# Side-chain replacements in a minibinder against a phage tail tube protein

The target is a phage tail tube protein from Alphaproteobacteria.

Target sequence: MTQFLGRATIRVNGQVIETNKGASLDLGGTKRNPIVTGLKVGYAEETVPAMIECETSLAAGMSLEDWRNLVDATAIFECDTGQSYVIRDAFVTEAITLKDGDGGNVALKIAGPGAEEVA

Starting binder sequence: SFFITFETNVPKKSYFLGIGAKRAERKAKRTIRREAPDARDAVLVKTEAEDNPDNPYFITMFFTFELPN

The predicted pose of the binder on its target:
Amino acid sequence: MTQFLGRATIRVNGQVIETNKGASLDLGGTKRNPIVTGLKVGYAEETVPAMIECETSLAAGMSLEDWRNLVDATAIFECDTGQSYVIRDAFVTEAITLKDGDGGNVALKIAGPGAEEVA
Amino acid sequence: SFFITFETNVPKKSYFLGIGAKRAERKAKRTIRREAPDARDAVLVKTEAEDNPDNPYFITMFFTFELPN
């Protein structure tokens, strides 16, 4: 589920990606799904990936090849409210969308195994 | 595989006459080559269309390109 919507600064391996509109962060983590077998209830654990969804402009800095080759990255989601979250071992998913219109928009999904708040 | 989708709005009249869809496809190919030069050899693999949810006079078209690895 979406954890934050609003303006944010996203850094990937130190390079800043400014969002044009609200960005979202889903922290992911371990999810416990109930399992019922006969008269007993237990659970199964599932790892839910952390996910950053954002729209940015086609400003200079990173090509599609750079995005395609982005693996084992450190992604930082910096909220305008002061909180920061780190996704280690992050990668850009295969779902890049170029939206026609003013300024040209690129929709990106950056995923990883989990997100941690930085104190 | 890696996929890039180009999303654009096409006036309904030109879409149903056929010329709008052809123009949109050319724009998609041109835009991919211009804005994503590492995707110049991408192959168009899917075309989709739906009513624009925000503007009833437009069709939103999606052109999905696959990059070979």

Every structure described here, and every gain, loss or lack of change in binding, is a computational estimate rather than a measurement.

## Ser1His/Thr5Tyr

The first variant replaces Ser1, which only grazes the target's Glu94, and Thr5, whose backbone pairs the binder's first strand with target residues Ile96 and Leu98. According to the prediction, Ser1His/Thr5Tyr makes the binder far worse at holding the target. No reliable bound arrangement emerges, so neither ring can be singled out as the cause. The starting design remains the parent, the best design so far.

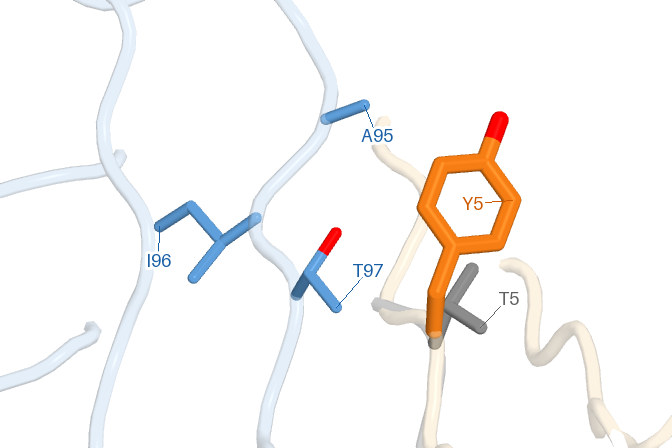
Thr5Tyr beside target residues Ala95, Ile96 and Thr97, with the old side chain in gray, the new one in orange and the target's residues in blue. The close-ups each come from a single predicted structure, whose polar contacts are dashed; the description keeps to bonds found in a majority of the models.

## Glu35Tyr

Glu35, in the binder's second helix, rests against the target's Leu58. Glu35Tyr is likely a wash, and the parent is kept. The tyrosine reaches target Leu64 as well as Leu58, but the cost of placing a hydroxyl among leucines may offset the wider contact.

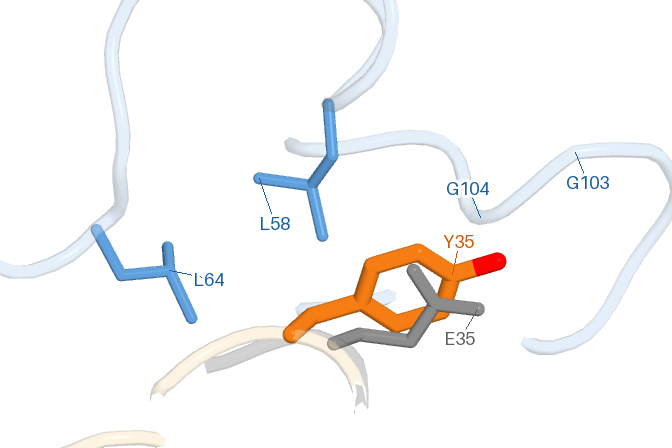
Glu35Tyr with target residues Leu58, Leu64, Gly103 and Gly104.

## Ala36Ser

Ala36, in the loop after that helix, touches the target's Leu64. If Ala36Ser is made, predicted binding stays put, and alanine is retained. Serine gives up Leu64 and merely brushes target Glu65, suggesting that the original contact contributes little.

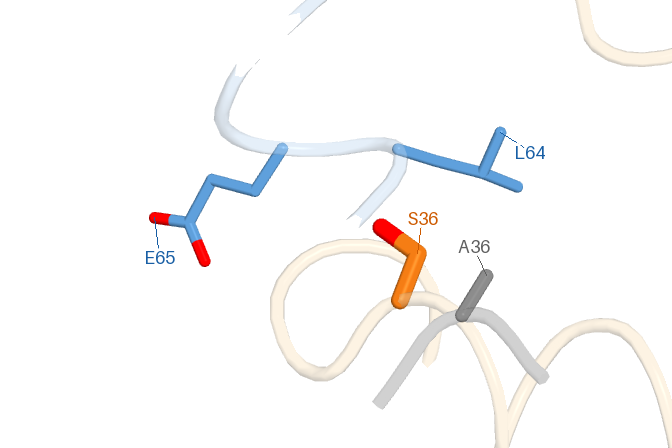
Ala36Ser near Leu64 and Glu65 of the target.

## Thr5Ile

Thr5 engages the target's Ile96 and Leu98 through backbone hydrogen bonds. With Thr5Ile, the binder is predicted to grip the target better, and this variant becomes the parent. The strand pairing persists, while isoleucine adds packing against target Thr97 and the binder's Phe3 settles against target Ala95. Isoleucine shares threonine's strand-favoring β-branch but is larger and nonpolar, which probably helps it cover the neighboring strand.

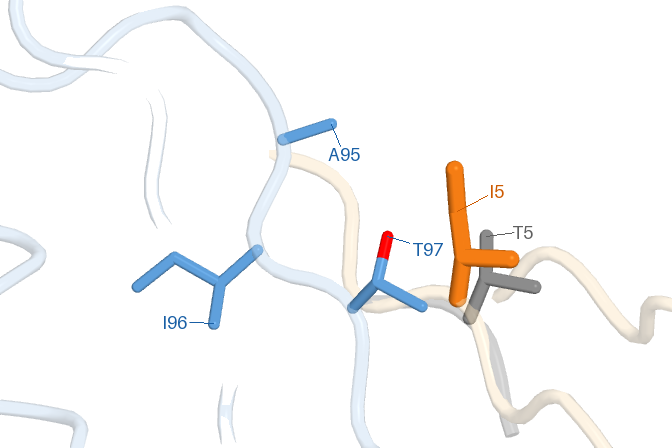
Thr5Ile alongside target residues Ala95, Ile96 and Thr97.

## Asp38Ser/Lys46Arg

The binder's loop residue Asp38 lies against the like-charged Glu65 of the target, whereas Lys46, in the second strand, has no lasting contact with it. Introducing Asp38Ser/Lys46Arg sharply decreases the predicted affinity, and both replacements are dropped. The variant cannot be placed on the target with confidence. Removing a charge repulsion would ordinarily help, so the parent's contacts do not explain the loss.

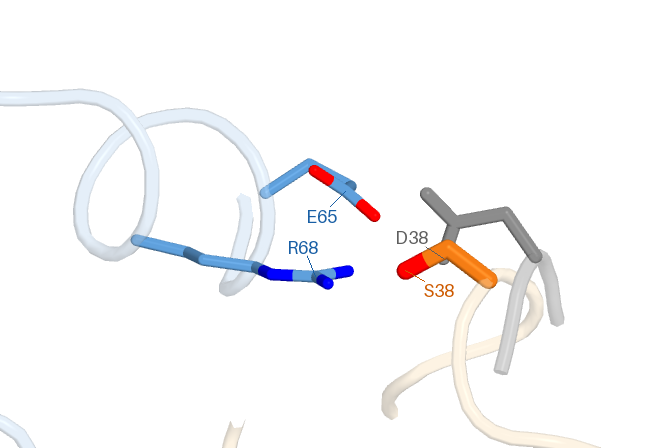
Asp38Ser, with the variant laid onto the parent's pose, near target residues Glu65 and Arg68.

## Phe2Lys

Phe2, in the binder's N-terminal loop, leans on target residues Arg68, Glu94 and Ile96. According to the prediction, Phe2Lys makes the binder better at holding the target, and it is carried forward. Lys2 exchanges the ring's packing for a backbone hydrogen bond with Glu94. The binder's Ser1 now nestles against Arg68 and hydrogen-bonds to its backbone and to that of target Thr93. No salt bridge to the lysine appears, so the benefit seems to come from letting the terminus settle.

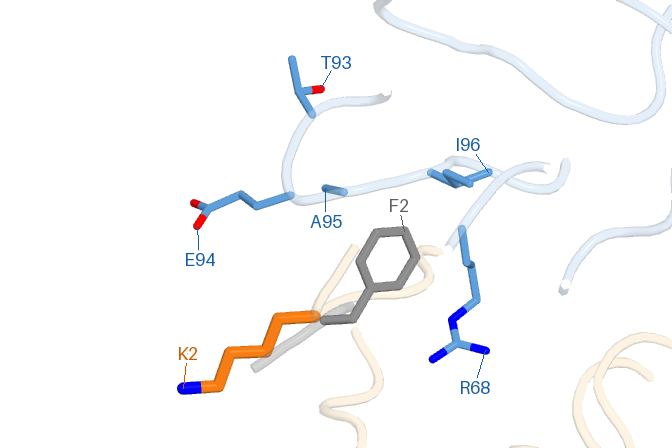
Phe2Lys with Arg68, Thr93, Glu94, Ala95 and Ile96 of the target.

## Ile5Ala

In this parent, Ile5 covers the target's Ala95 and Thr97 while its backbone pairs with Ile96 and Leu98. Ile5Ala is likely a setback, so isoleucine stays. Alanine preserves the pairing and the Thr97 contact but no longer reaches Ala95. The binder's Ser1 also shifts, leaving target Ile96 and bonding to the Glu94 backbone. Reduced nonpolar coverage and alanine's weaker preference for strands could both contribute.

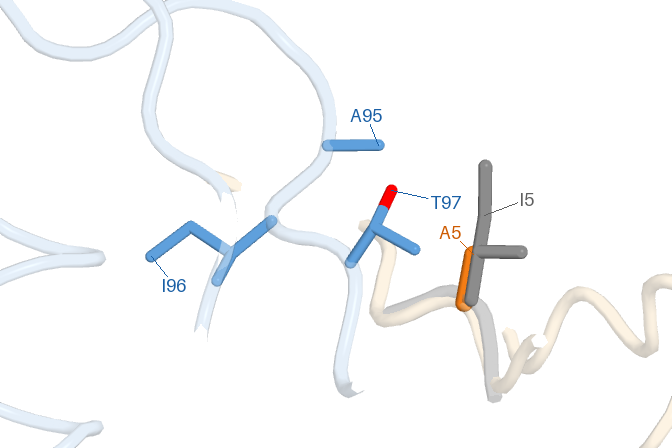
Ile5Ala opposite target residues Ala95, Ile96 and Thr97.

## Lys27Trp

Lys27, in the binder's second helix, touches the target's Asp100 and forms a salt bridge with it. If Lys27Trp is made, binding is expected to go down, and the parent is unchanged. Tryptophan still lies against Asp100 but offers no positive charge. Contact alone is apparently a poor substitute for the ion pair.

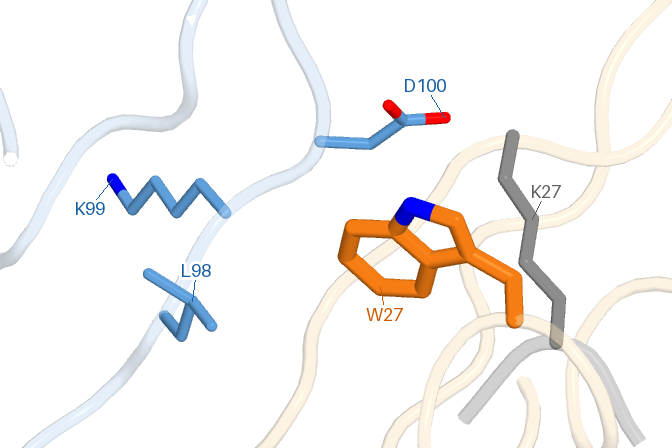
Lys27Trp beside the target's Leu98, Lys99 and Asp100.

## Phe6Tyr

Phe6, in the binder's pairing strand, contacts target residues Leu98 and Asp100. With Phe6Tyr, the modelled grip is about the same, and phenylalanine is kept. Tyrosine gains a hydrogen bond to Asp100 but loses Leu98, and the binder's Lys27 no longer packs against Asp100. The polar gain and the packing losses plausibly cancel.

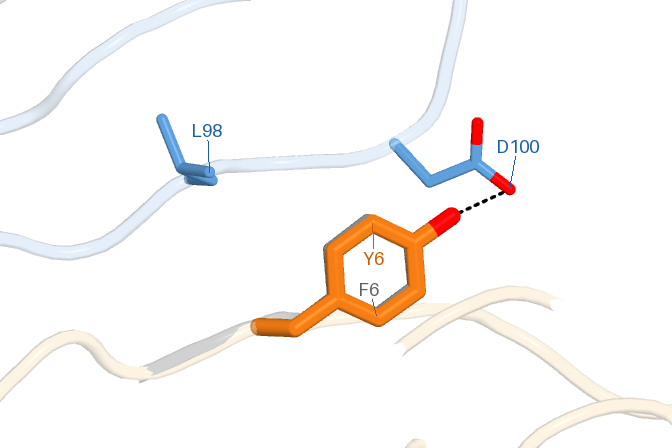
Phe6Tyr with target residues Leu98 and Asp100.

## Ile5His

This variant returns to Ile5, which lies over the target's Ala95 and Thr97 and hydrogen-bonds to the backbone of Ile96 and Leu98. Introducing Ile5His greatly decreases the computed affinity, and it is not adopted. Histidine keeps all these partners, while the binder's Ser1 trades its bond to the target's Thr93 backbone for bonds to Glu94 and Ala95. The contacts hardly account for so large a loss, though a polar ring may suit this surface less well than a branched hydrocarbon.

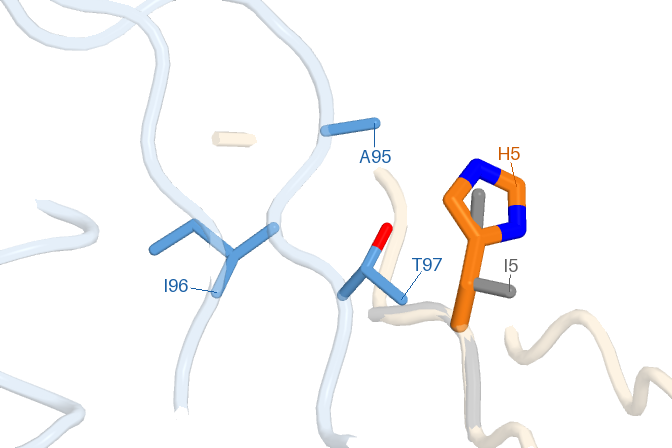
Ile5His next to Ala95, Ile96 and Thr97 of the target.

## Lys2Tyr

Lys2 holds the target's Glu94 through a backbone hydrogen bond. According to the prediction, Lys2Tyr makes the binder worse at holding the target, so lysine remains. Tyrosine lies against target Arg68 and Glu94 without that bond, and the binder's Ser1 loses its packing and backbone pairing with Arg68, along with its bond to Thr93. The ring appears to compete with the terminus for the same site.

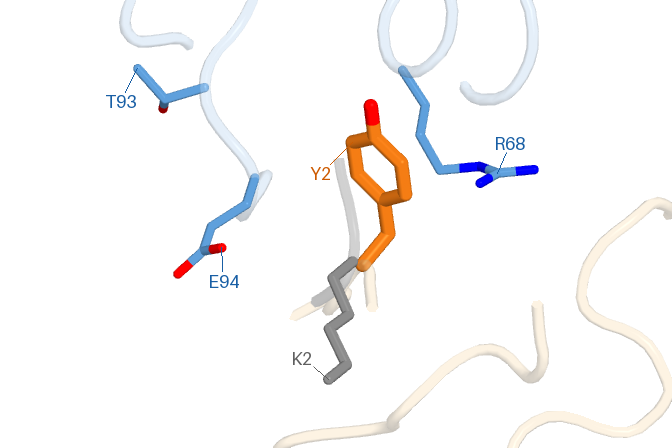
Lys2Tyr with target residues Arg68, Thr93 and Glu94.

## Glu35Phe/Leu67Met

In the current parent, Glu35 touches the target's Leu58 and Leu98, and Leu67, in the binder's C-terminal loop, touches target Arg68. Glu35Phe/Leu67Met is likely an improvement, and the pair enters the parent. Phe35 keeps both leucines and adds target Gly104, while Met67 stays on Arg68. Elsewhere in the binder, Thr31 gains target Leu98, Asn69 gains a backbone-mediated hydrogen bond to Arg68, and Asp38 stops packing on target Glu65. A nonpolar ring should suit the leucines better than a carboxylate, but the credit cannot be divided between the replacements.

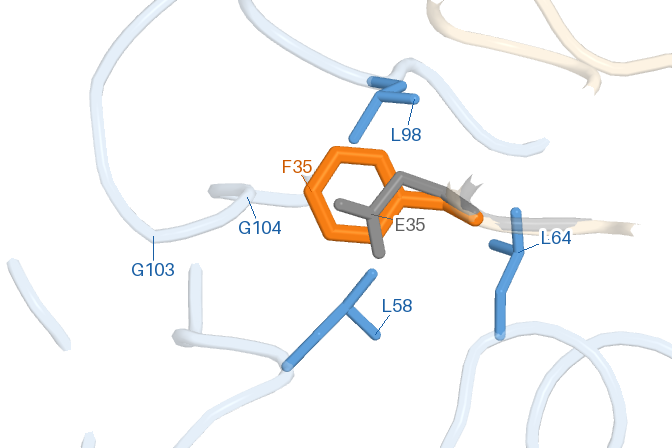
Glu35Phe among target residues Leu58, Leu64, Leu98, Gly103 and Gly104.

## Lys2Phe

Here Lys2, still bonded to the backbone of target Glu94, reverts to its starting identity. If Lys2Phe is made, predicted binding goes down steeply, and the reversion is rejected. Phenylalanine spreads over target Arg68, Val92, Glu94 and Ile96, and the binder's Ile4 and Pro68 gain contacts with target Leu98 and Arg68, respectively. Yet the bond to Glu94 disappears, and Ser1 again loses its hold on Arg68. Broad ring packing seems to be worth less here than a hydrogen-bonded terminus.

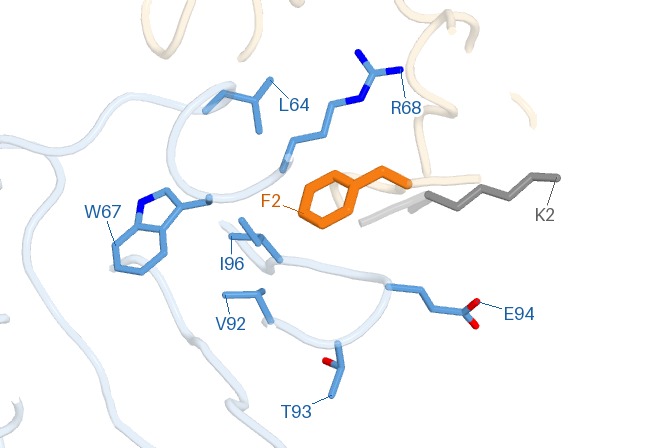
Lys2Phe with the target's Leu64, Trp67, Arg68, Val92, Thr93, Glu94 and Ile96.

## Ile32Leu

Ile32, in the binder's second helix, makes only glancing contact with the target's Leu98. With Ile32Leu, the binder is expected to grip the target better, giving a new parent. Leucine itself just skims target Leu64, but the binder's Arg34 gains a hydrogen bond to the backbone of target Asp102. The effect may be indirect, since leucine favors helices more than isoleucine does and could adjust how this one sits.

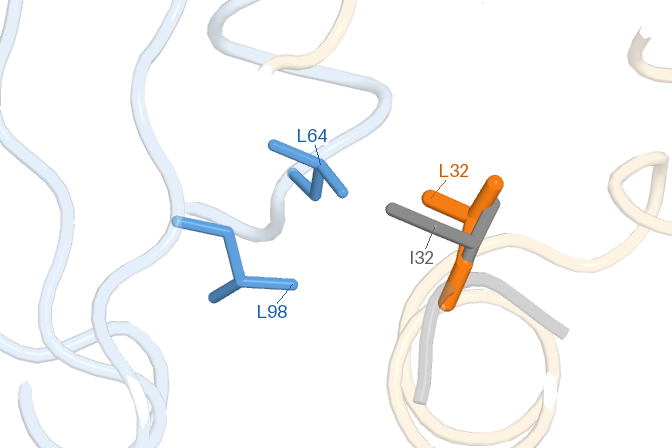
Ile32Leu near target residues Leu64 and Leu98.

## Pro37Gln

The binder's loop residue Pro37 is only marginally in contact with target Glu65. Introducing Pro37Gln leaves the predicted affinity essentially unchanged, and proline is retained. Glutamine meets Glu65 just as lightly, consistent with a position at the rim of the interface.

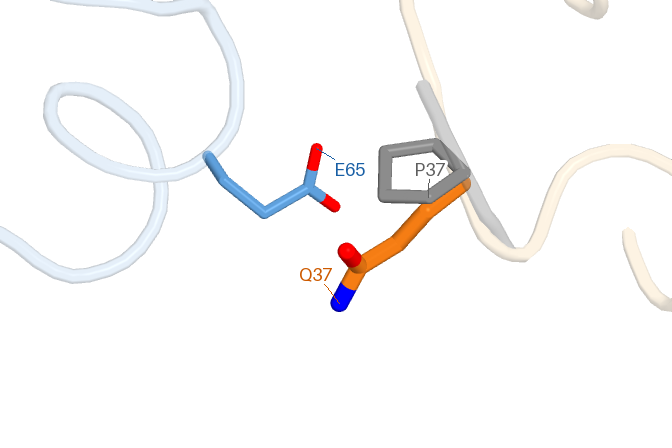
Pro37Gln beside Glu65 of the target.

## Lys2Trp/Phe6Leu

This variant alters both Lys2, the backbone partner of target Glu94, and Phe6, which rests on target Leu98 and Asp100. According to the prediction, Lys2Trp/Phe6Leu makes the binder much worse at holding the target, and neither replacement is kept. Trp2 lies against target Leu64, Glu65 and Arg68, while Leu6 retains only Leu98. The binder's Ser1 lets go of Arg68, and its Asp38 approaches the like-charged Glu65. The disturbed terminus echoes the other aromatic residues at position 2, although Leu6 may share responsibility.

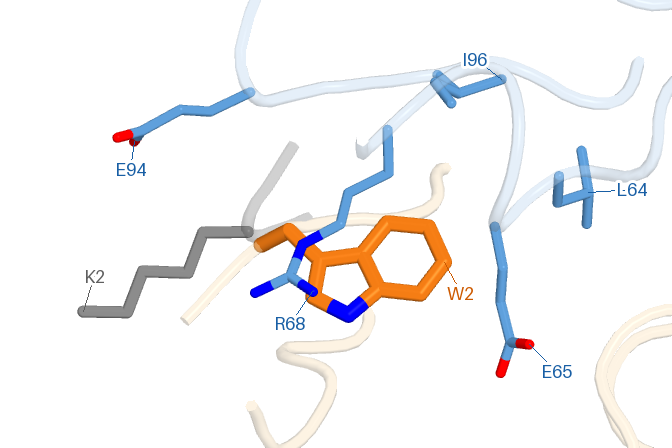
Lys2Trp with target residues Leu64, Glu65, Arg68, Glu94 and Ile96.

## Ser1Asp/Phe35Tyr

Ser1 now hydrogen-bonds to the target's Arg68 and Thr93 and packs against Arg68, Glu94 and Ile96, while Phe35 covers target Leu58, Leu98 and Gly104. Ser1Asp/Phe35Tyr is likely a major setback, and the parent stands. Asp1 barely reaches Glu94, whose negative charge may repel it, and Tyr35 keeps Leu58 but exchanges its other partners for Leu64. The binder's Lys2, Thr31 and Arg34 also lose their respective contacts with Glu94, Leu98 and Asp102. Both regions are disturbed, so neither replacement can be blamed alone.

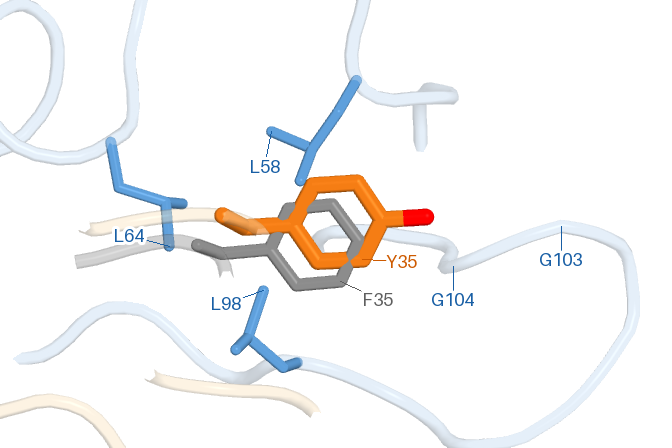
Phe35Tyr among the target's Leu58, Leu64, Leu98, Gly103 and Gly104.

## Phe6Trp/Arg34Asp

Phe6 contacts the target's Leu98 and Asp100, and Arg34 reaches from the binder's helix to the backbone of target Asp102. If Phe6Trp/Arg34Asp is made, computed binding goes down, and the pair is discarded. Trp6 keeps both partners, but Asp34 has no stable contact. The binder's Ile4 gains Leu98, whereas Thr31 loses it and Phe35 leaves target Gly104. An acid near this aspartate-bearing loop may be unfavorable, or the larger ring may displace the helix; the variant does not distinguish the two.

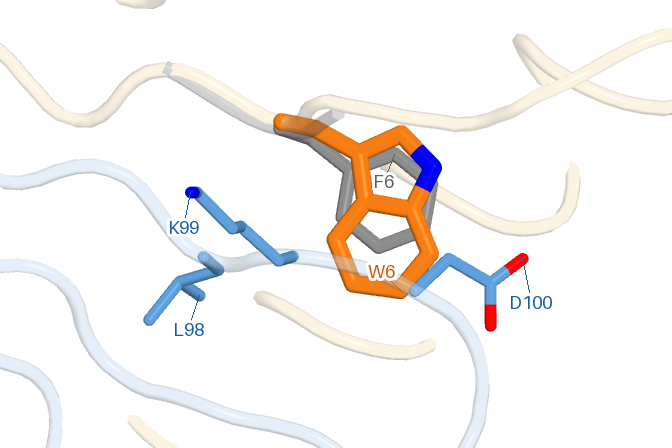
Phe6Trp next to target residues Leu98, Lys99 and Asp100.

## The final design and what the target favors

The best design carries Phe2Lys/Thr5Ile/Ile32Leu/Glu35Phe/Leu67Met. Its interface is modelled with confidence, and it is predicted to bind far better than the starting design.

Final binder sequence: SKFIIFETNVPKKSYFLGIGAKRAERKAKRTLRRFAPDARDAVLVKTEAEDNPDNPYFITMFFTFEMPN

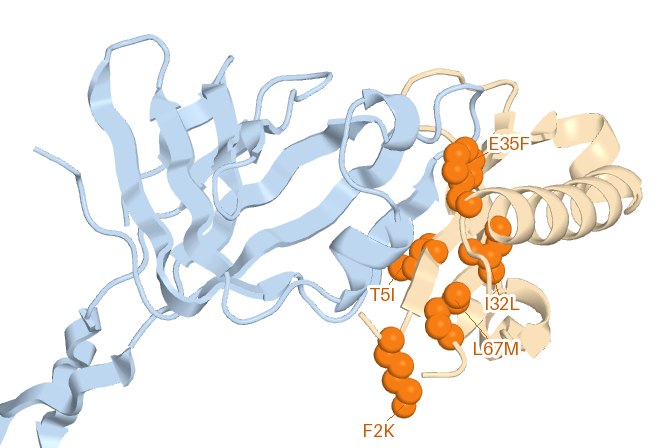
The whole final complex, with the target in pale blue, the binder in pale orange and the side chains that differ from the start as orange spheres.

The predictions favor a binder that extends the target's sheet, with binder residues 2, 3, 5 and 7 pairing along the backbone from target Glu94 to Asp100. Position 5 does best with a branched, nonpolar isoleucine over target Ala95 and Thr97, ahead of threonine, alanine or histidine. Position 6 accepts phenylalanine or tyrosine. At the N-terminus, the favored arrangement is a small Ser1 bonded to target Arg68 and Thr93, followed by a flexible lysine.

On the binder's helix, the predictions favor a positive Lys27 opposite target Asp100 and leucine at position 32. They also support Arg34 beside target Asp102, a nonpolar Phe35 against target Leu58 and Leu98, and, in the C-terminal loop, Met67 on target Arg68, although these choices are supported mainly by paired replacements. Binder positions 36 and 37 tolerate the polar residues tried, without benefit.

The clearest things to avoid are an aromatic ring at position 2, histidine or alanine at position 5, and loss of the salt bridge at position 27. Replacing Ser1 or placing an acid at position 34 also warrants caution, though neither is tested alone.